# Reading an antibody interface on a HicB antitoxin

The surface this antibody Fv covers combines a few strands, an acidic loop, a loop containing two adjacent glycines, and one face of a helix. It belongs to a HicB family antitoxin from Verrucomicrobiota. Every structure and binding outcome here is computed, with no experimental measurement behind it.

Target: MTRKQIKAQAAHYAKFVEWSDEDQCFIGRCPEIMAGGVHGGDEARVYAELCQAVEEMVGLIHTDGHAMPDPLGKKDFSGKFVLRVEPAMHHRLAAKALAAGESLNSFCVKTLVKA

Starting design: VH: QVQLVQSGAEVKKPGASVKVSCKASGYTITKYNIHWVRQAPGQRLEWMGDIEANIGYTGYNQKFKGRVTITRDTSASTAYMELSSLRSEDTAVYYCARDGGLGLRSWGQGTLVTVSS VL: DIVMTQSPLSLPVTPGEPASISCRSRQSSLFSSFKSSLAWYLQKPGQSPQLLIYKVSNRYSGVPDRFSGSGSGTDFTLKISRVEAEDVGVYYCFQIFSYPVTFGGGTKLEIK

Co-folded model of the target and the binder:
Amino acid sequence: MTRKQIKAQAAHYAKFVEWSDEDQCFIGRCPEIMAGGVHGGDEARVYAELCQAVEEMVGLIHTDGHAMPDPLGKKDFSGKFVLRVEPAMHHRLAAKALAAGESLNSFCVKTLVKA
Amino acid sequence: QVQLVQSGAEVKKPGASVKVSCKASGYTITKYNIHWVRQAPGQRLEWMGDIEANIGYTGYNQKFKGRVTITRDTSASTAYMELSSLRSEDTAVYYCARDGGLGLRSWGQGTLVTVSS
Amino acid sequence: DIVMTQSPLSLPVTPGEPASISCRSRQSSLFSSFKSSLAWYLQKPGQSPQLLIYKVSNRYSGVPDRFSGSGSGTDFTLKISRVEAEDVGVYYCFQIFSYPVTFGGGTKLEIK
């Protein structure tokens, strides 16, 4: 792969940089392709290190002749999952949905969209 | 305060399966990956696989890919590792450990799995 | 797979003396981000492993300053400036740069 192809492939993987209160630093991760992460005190530098790490990982996978992981965005999601809540929360959500004239699912979807 | 508490020791026959649990407390289980690492008697630590905290994306050591399944139940704050088609060389202590990006920090106490005929 | 090779395999040390443990990674090329994944663990007798050093040279919380890590490229070193009896155990280097995650073969530190 060329450097340009590596950068293009690496750009498809979702990258996250978040502050860790436990570790008192920013932690950068790319779970689709990397087991580990990068860290540091400067958010922008952590993101840059993460991008470099993902590019190096793409290059390594290609050199080793392994199949490149499909990006998460190409994965089929059913749109269906199980959410387990406390009974009191379940009751409150059901009551709010009823008051709004909606199914429990419709009400929850509207609430989750605001997340 | 962070604790990973594993299920108890097991004795299994060749060909059976084992499922080891790892219950997490003192942190939000969806914020940290859980790794499984084993150690046969007198041998080095050997990584088996991991499960990503939020989405549940798994990674496996190809040595075990056909036999190991890592899952979790976020409502119970528990991760699981199941190893099938057990052989005598699978006799080992099995550890869970959490990873927040700085390495495998908190380790469970270990679970001895003995495979004998 | 990235193979991690440690030396020595056995390290008897007199209390109060320094100790040095070497770790080499076998990689297809030099990766600038490899150091972010390089760590050292201590497994004391009968215990689970514990993190000592991450990102080559950073001491984990609660680790005494007599422990230090260094290195670059594929060659890394853990040093103990003055060995104490509580330091007995097996030391492992570790990489989480690529799948599969791998440990070194271990270095057993013993008191003479």

Binder residues carry HC or LC, for heavy or light chain, and unlabelled residues are the target's. Numbering is sequential along each chain. Each design is compared with the parent, the best design so far.

## The acidic loop and His39

Q: Does the LC K55R design retain less predicted affinity than the parent?

A: No, about the same, so the parent stays. Both side chains pack on His39 and hydrogen-bond to its backbone. Arginine gives up lysine's salt bridge to Glu49 but adds a hydrogen bond to the His39 side chain, apparently an even trade.

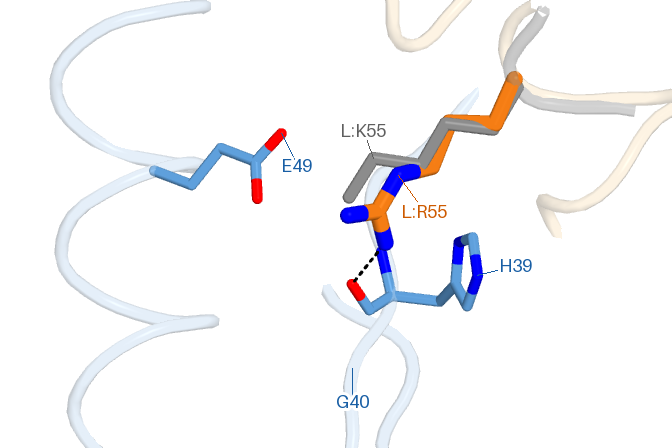
LC K55R near His39 and Glu49, with the old side chain gray, the new one orange and target residues blue. Here and below, any dashes link polar atoms that lie close in one sampled model; the text follows the consensus of the predictions, so the two can differ.

Q: Weaker or stronger in the model: HC G100L/L102V with LC S98G?

A: Neither, and none is kept. HC Leu100 gains packing on Glu22, while the shorter HC Val102 holds His39 but loses Asp23. LC Gly98, lacking a side chain, only grazes Met57. The gain and losses may cancel.

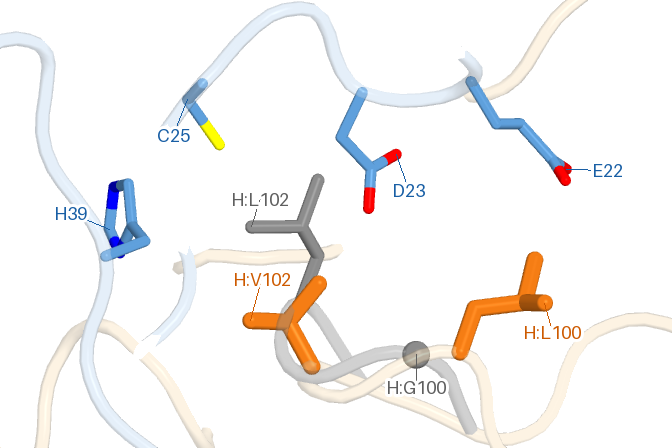
HC G100L/L102V near Glu22, Asp23 and His39.

Q: Compare the parent with HC G100I/R105N plus LC S32R: which is predicted to bind more tightly?

A: The parent, by far. The new design cannot be placed reliably on the target. Neutral asparagine cannot replace HC Arg105's salt bridges to Glu22 and Asp23, a plausible cause, though the other substitutions may contribute.

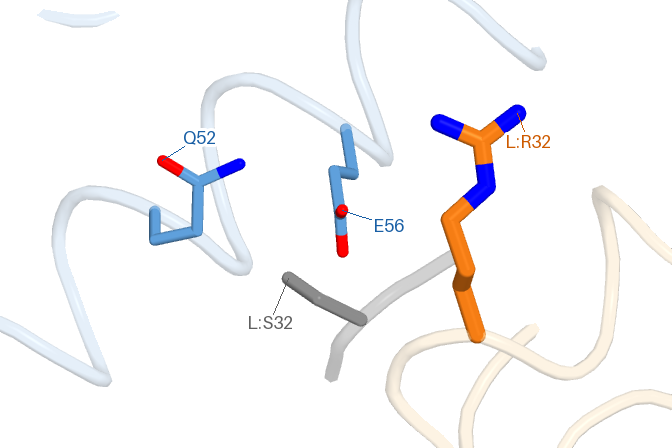
LC S32R, laid onto the parent's pose, near Gln52 and Glu56.

Q: For HC R98Y/L102R with LC V101L, which way does predicted binding move?

A: Sharply downward, with no dependable pose. In the parent, HC Arg98 pairs with Glu22 and HC Leu102 packs on Asp23 and His39. Tyrosine removes the first charge pair, but no single substitution can be blamed.

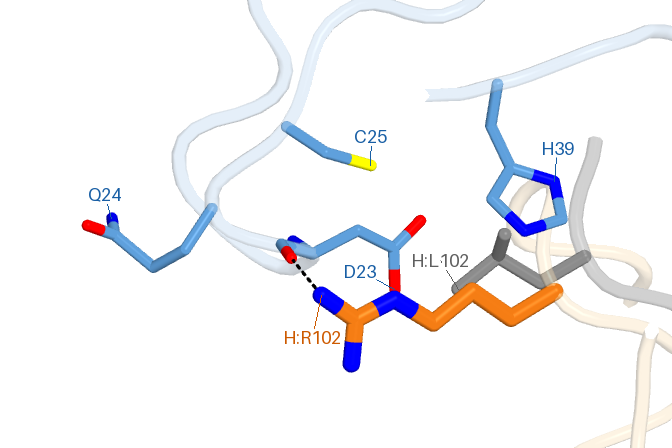
HC L102R near Asp23 and His39.

## CDR-L1 and the helix

Q: Is modelled binding worse or better with LC S36A?

A: About unchanged, and the parent stays. The serine only brushes Gly37, Val38 and Glu49, and alanine brushes Val38, while LC Phe97 picks up Glu56. The hydroxyl seems to contribute little in this pose.

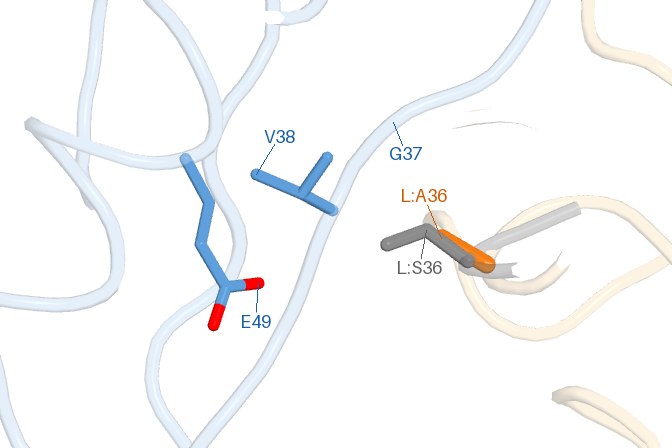
LC S36A near Gly37, Val38 and Glu49.

Q: Would dropping LC S33Y from the panel mean missing a better predicted binder?

A: No, it scores about the same and is left behind. Tyrosine trades serine's hydrogen bonds to Glu56 for packing across Val38, Glu49, Gln52 and Ala53. The pose shifts: HC Gly101 gains a backbone bond to Gly37, but LC Lys55 loses its bonds to His39 and Glu49, perhaps offsetting the gains.

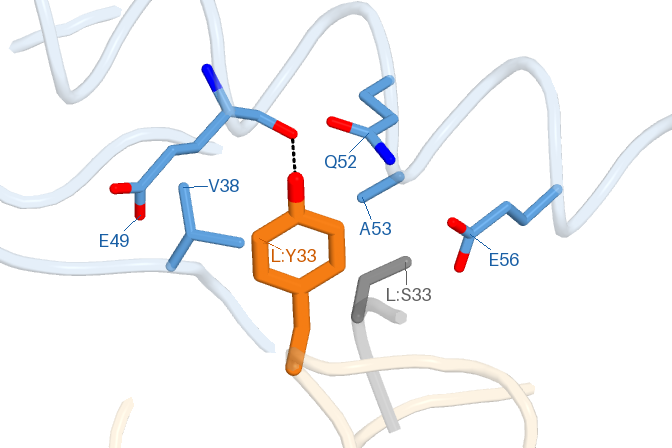
LC S33Y near Val38, Glu49, Gln52, Ala53 and Glu56.

Q: Does LC F31Q leave less predicted affinity than the parent has?

A: No, more, and it becomes the parent. Phenylalanine packs on Glu56 and Leu60, whereas glutamine makes no lasting contact, so local contacts do not explain the gain. The benefit may be indirect. Although CDR-L1 loses some hold on the helix, LC Lys35 now pairs with Glu49, HC Gly101 bonds to the Gly37 backbone, and HC Leu102 reaches Ile27.

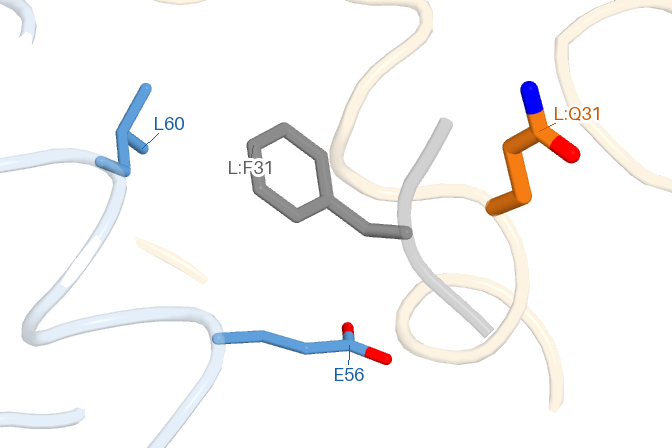
LC F31Q near Glu56 and Leu60.

## The third CDRs and the glycine loop

Q: Weaker or stronger, as computed: HC R98K/G100D with LC V101L?

A: Much weaker, without a credible pose. Lysine keeps the charge of HC Arg98 but may miss its geometry with Glu22, and aspartate adds negative charge near an acidic loop. Both designs that alter HC Arg98 also carry LC V101L, at a position that hardly reaches Ala35, so their effects cannot be separated.

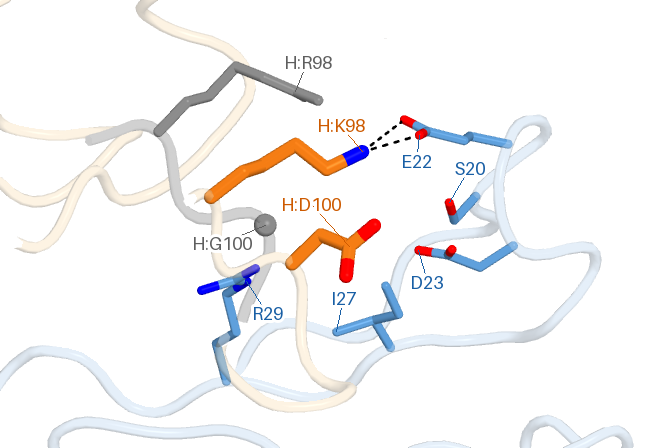
HC R98K/G100D near Glu22, Asp23, Ile27 and Arg29.

Q: Which is expected to bind more tightly, LC S32K/F97L/Y99R or the parent?

A: The new design, which takes over as parent. LC Arg99 keeps tyrosine's packing on Ala35 and donates a hydrogen bond to the Pro31 backbone. LC Leu97 packs less widely than phenylalanine but retains Met57 and the backbone bond to Ala35. LC Lys32 loses serine's bond to Glu56, while LC Leu30 gains Met57. The credit belongs to the set.

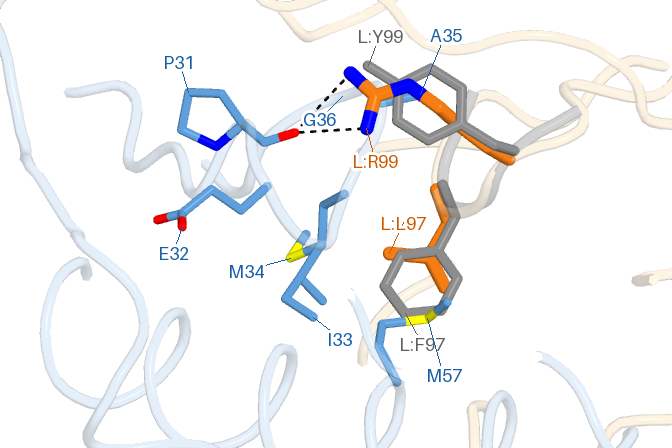
LC F97L/Y99R near Pro31, Met34, Ala35 and Met57.

Q: In which direction does HC G101I with LC K35F/S36T move predicted binding?

A: Neither, so the parent stays. In a shifted pose, HC Ile101 packs on Asp23, Cys25, Ile27 and His39, and LC Phe35 spreads over the strands and takes over the backbone bond to Gly37. However, the salt bridge from LC Lys35 to Glu49 goes, as do the bonds from LC Ser36 to His39. Extra packing seems merely to replace polar contacts.

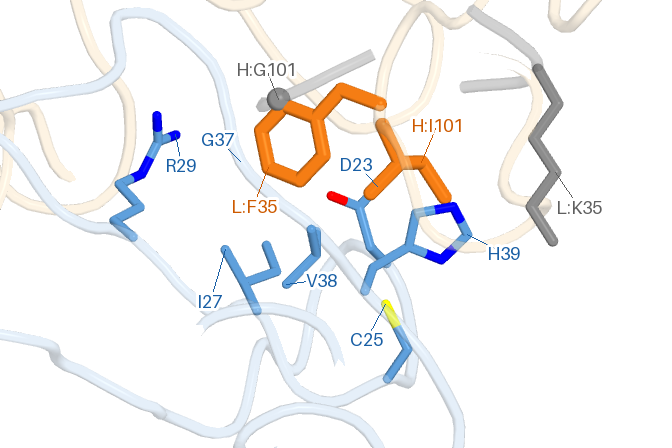
HC G101I and LC K35F near Ile27, Gly37 and His39, with the old binder laid onto the new pose.

Q: Is computed binding worse or better with HC I55V/G101R and LC L30R/L97F?

A: Worse, and all are discarded. HC Arg101 packs on Ile27 and Arg29 but brings two positive charges together. LC Arg30 loses leucine's packing on Glu56 and Met57, and LC Phe97 lacks the Ala35 backbone bond here. HC Val55 loses only a glancing contact with Leu72. Repulsion and lost packing are both plausible causes.

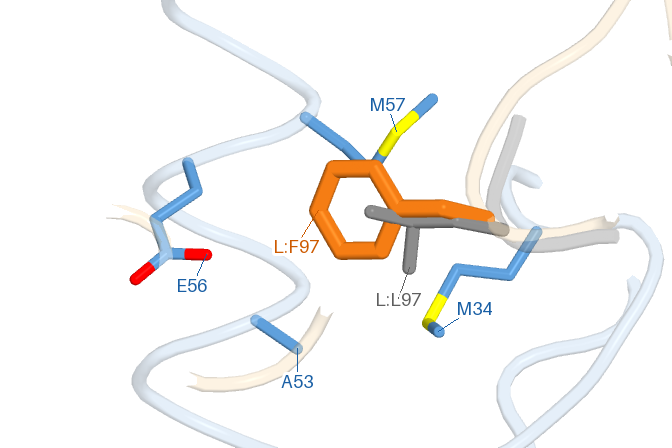
LC L97F near Met34, Ala53, Glu56 and Met57.

## Arg29 and its surroundings

Q: Would skipping HC N33P/G100T with LC Q31L cost us a better predicted binder?

A: Yes, it improves and becomes the parent. HC Pro33 packs on Arg29, which asparagine only skims, and HC Thr100 preserves glycine's backbone bond to it. LC Leu31 lies on Glu56, Met57 and Leu60, where glutamine has no steady contact. Leucine plausibly suits this largely nonpolar patch, though its effect is not isolated. HC Asn54 also gains a bond to Glu18, while the bond from HC Gly101 to Gly37 is lost.

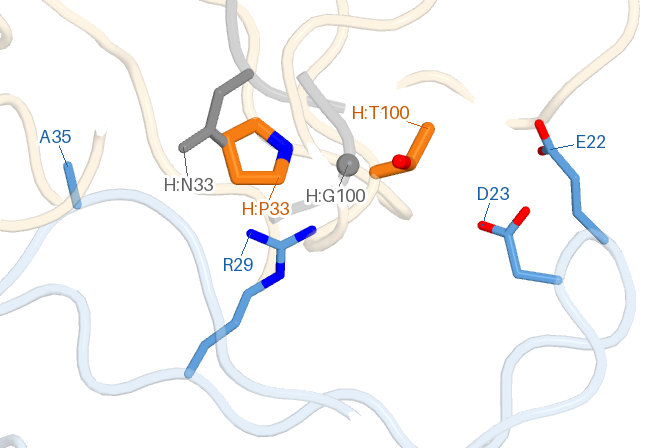
HC N33P/G100T near Arg29 and Ala35.

Q: Does HC T100Y with LC I96T/L97V retain less modelled affinity than the parent?

A: Yes, far less. HC Tyr100 packs on Glu22 but loses the Arg29 bond. LC Thr96 swaps packing on Ala35 and Gly36 for a backbone bond to Gly36, and LC Val97 keeps only Met57. CDR-H2 also loses contacts with Phe16, Glu18 and Glu32, suggesting a wider loosening.

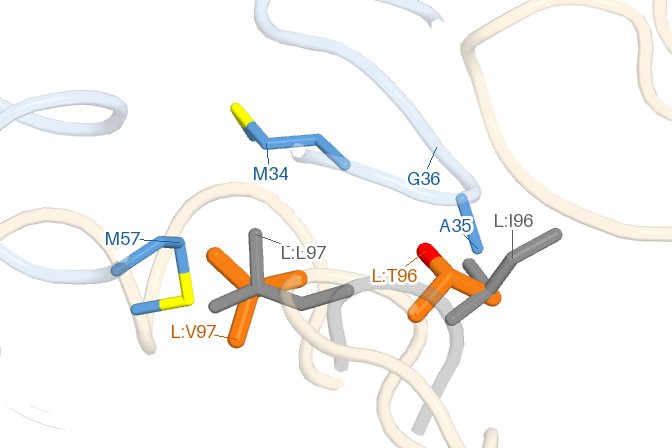
LC I96T/L97V near Met34, Ala35, Gly36 and Met57.

Q: Weaker or stronger by prediction: HC T100I/G101T with LC Y54N/R99V?

A: Far weaker, with no trustworthy pose to inspect. Asparagine removes the LC Tyr54 ring from His39, and valine cannot make LC Arg99's side-chain bond to the Pro31 backbone. Adjacent branched residues might also constrain CDR-H3.

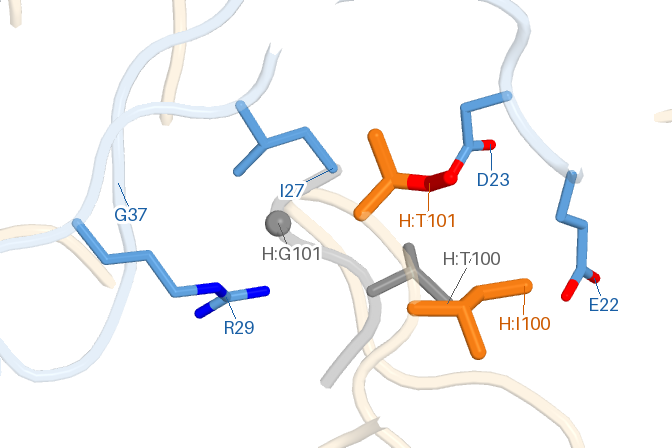
HC T100I/G101T near Ile27, Arg29 and Gly37.

## The two edges of the interface

Q: Set HC L102K with LC S29Y/F34L/S98A against the parent: which binds more tightly in the model?

A: The new design, which becomes the parent. LC Tyr29 covers Glu56, Gly59, Leu60 and Thr63, where serine has no lasting contact. HC Lys102 still packs on Asp23 and His39, LC Ala98 keeps Met57, and LC position 34 still makes no steady contact. Tyrosine is the likeliest contributor, as glycine leaves room on a helix for a flat ring, but it is not tested alone.

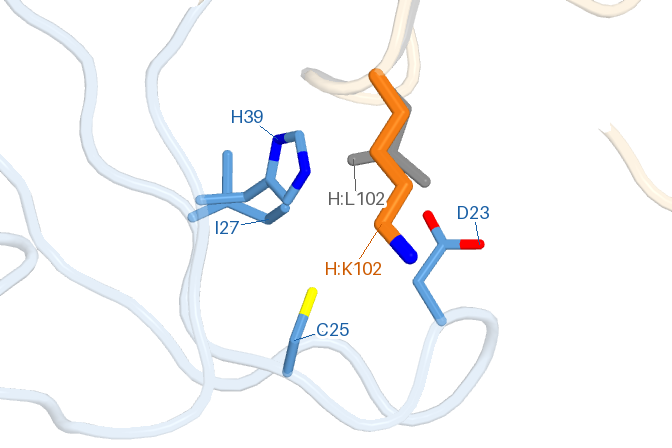
HC L102K near Asp23 and His39.

Q: Which way does predicted binding go with HC R105S and LC S28Q/Y29A/K32R?

A: Downward, so the parent stands. HC Ser105 loses both salt bridges to the acidic loop. LC Gln28 loses serine's hydrogen bonds to Thr63 and Asp64, and LC Ala29 retains only Leu60. LC Arg32 keeps the backbone bond to Glu56, so the other three are likelier causes.

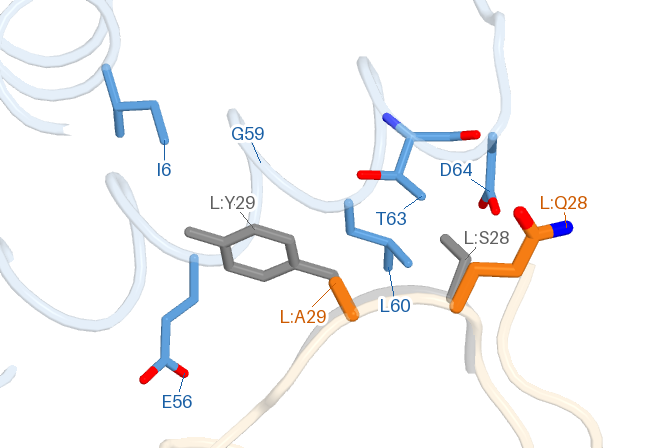
LC S28Q/Y29A near Glu56, Gly59, Leu60, Thr63 and Asp64.

## What this surface favors

The best design carries HC N33P/G100T/L102K and LC S29Y/F31L/S32K/F34L/F97L/S98A/Y99R. It is predicted to bind far better than the start, with a confidently modelled interface.

Final design: VH: QVQLVQSGAEVKKPGASVKVSCKASGYTITKYPIHWVRQAPGQRLEWMGDIEANIGYTGYNQKFKGRVTITRDTSASTAYMELSSLRSEDTAVYYCARDTGKGLRSWGQGTLVTVSS VL: DIVMTQSPLSLPVTPGEPASISCRSRQSYLLKSLKSSLAWYLQKPGQSPQLLIYKVSNRYSGVPDRFSGSGSGTDFTLKISRVEAEDVGVYYCFQILARPVTFGGGTKLEIK

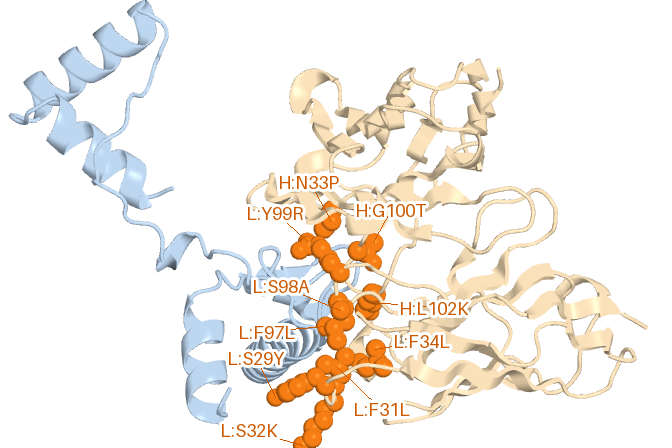
The final complex, with the target pale blue, the binder pale orange and side chains that differ from the start as orange spheres.

Most substitutions arrive in groups, so these preferences are inferences. The predictions favor arginines at HC 98 and 105 facing Glu22 and Asp23. Arg29 takes packing from HC Pro33 and a salt bridge from HC Asp99, while CDR-H2 covers Phe16, Glu18 and Pro31. His39 is held by the LC Tyr54 ring and either lysine or arginine at LC 55.

Along the helix, the predictions favor an aromatic ring at LC 29, leucines at LC 31 and 97 against Met57, and small hydrogen-bonding side chains at LC 28 and 33, though tyrosine is tolerated at the latter. The loop from Pro31 to Gly36 suits nonpolar packing from LC Ile96 and a long hydrogen-bond donor at LC 99.

They argue against removing the arginines that face the acidic loop, placing positive charge beside Arg29, or shortening the side chains at LC 96 and 97 together. Added bulk that displaces existing hydrogen bonds and salt bridges tends to bring no predicted gain.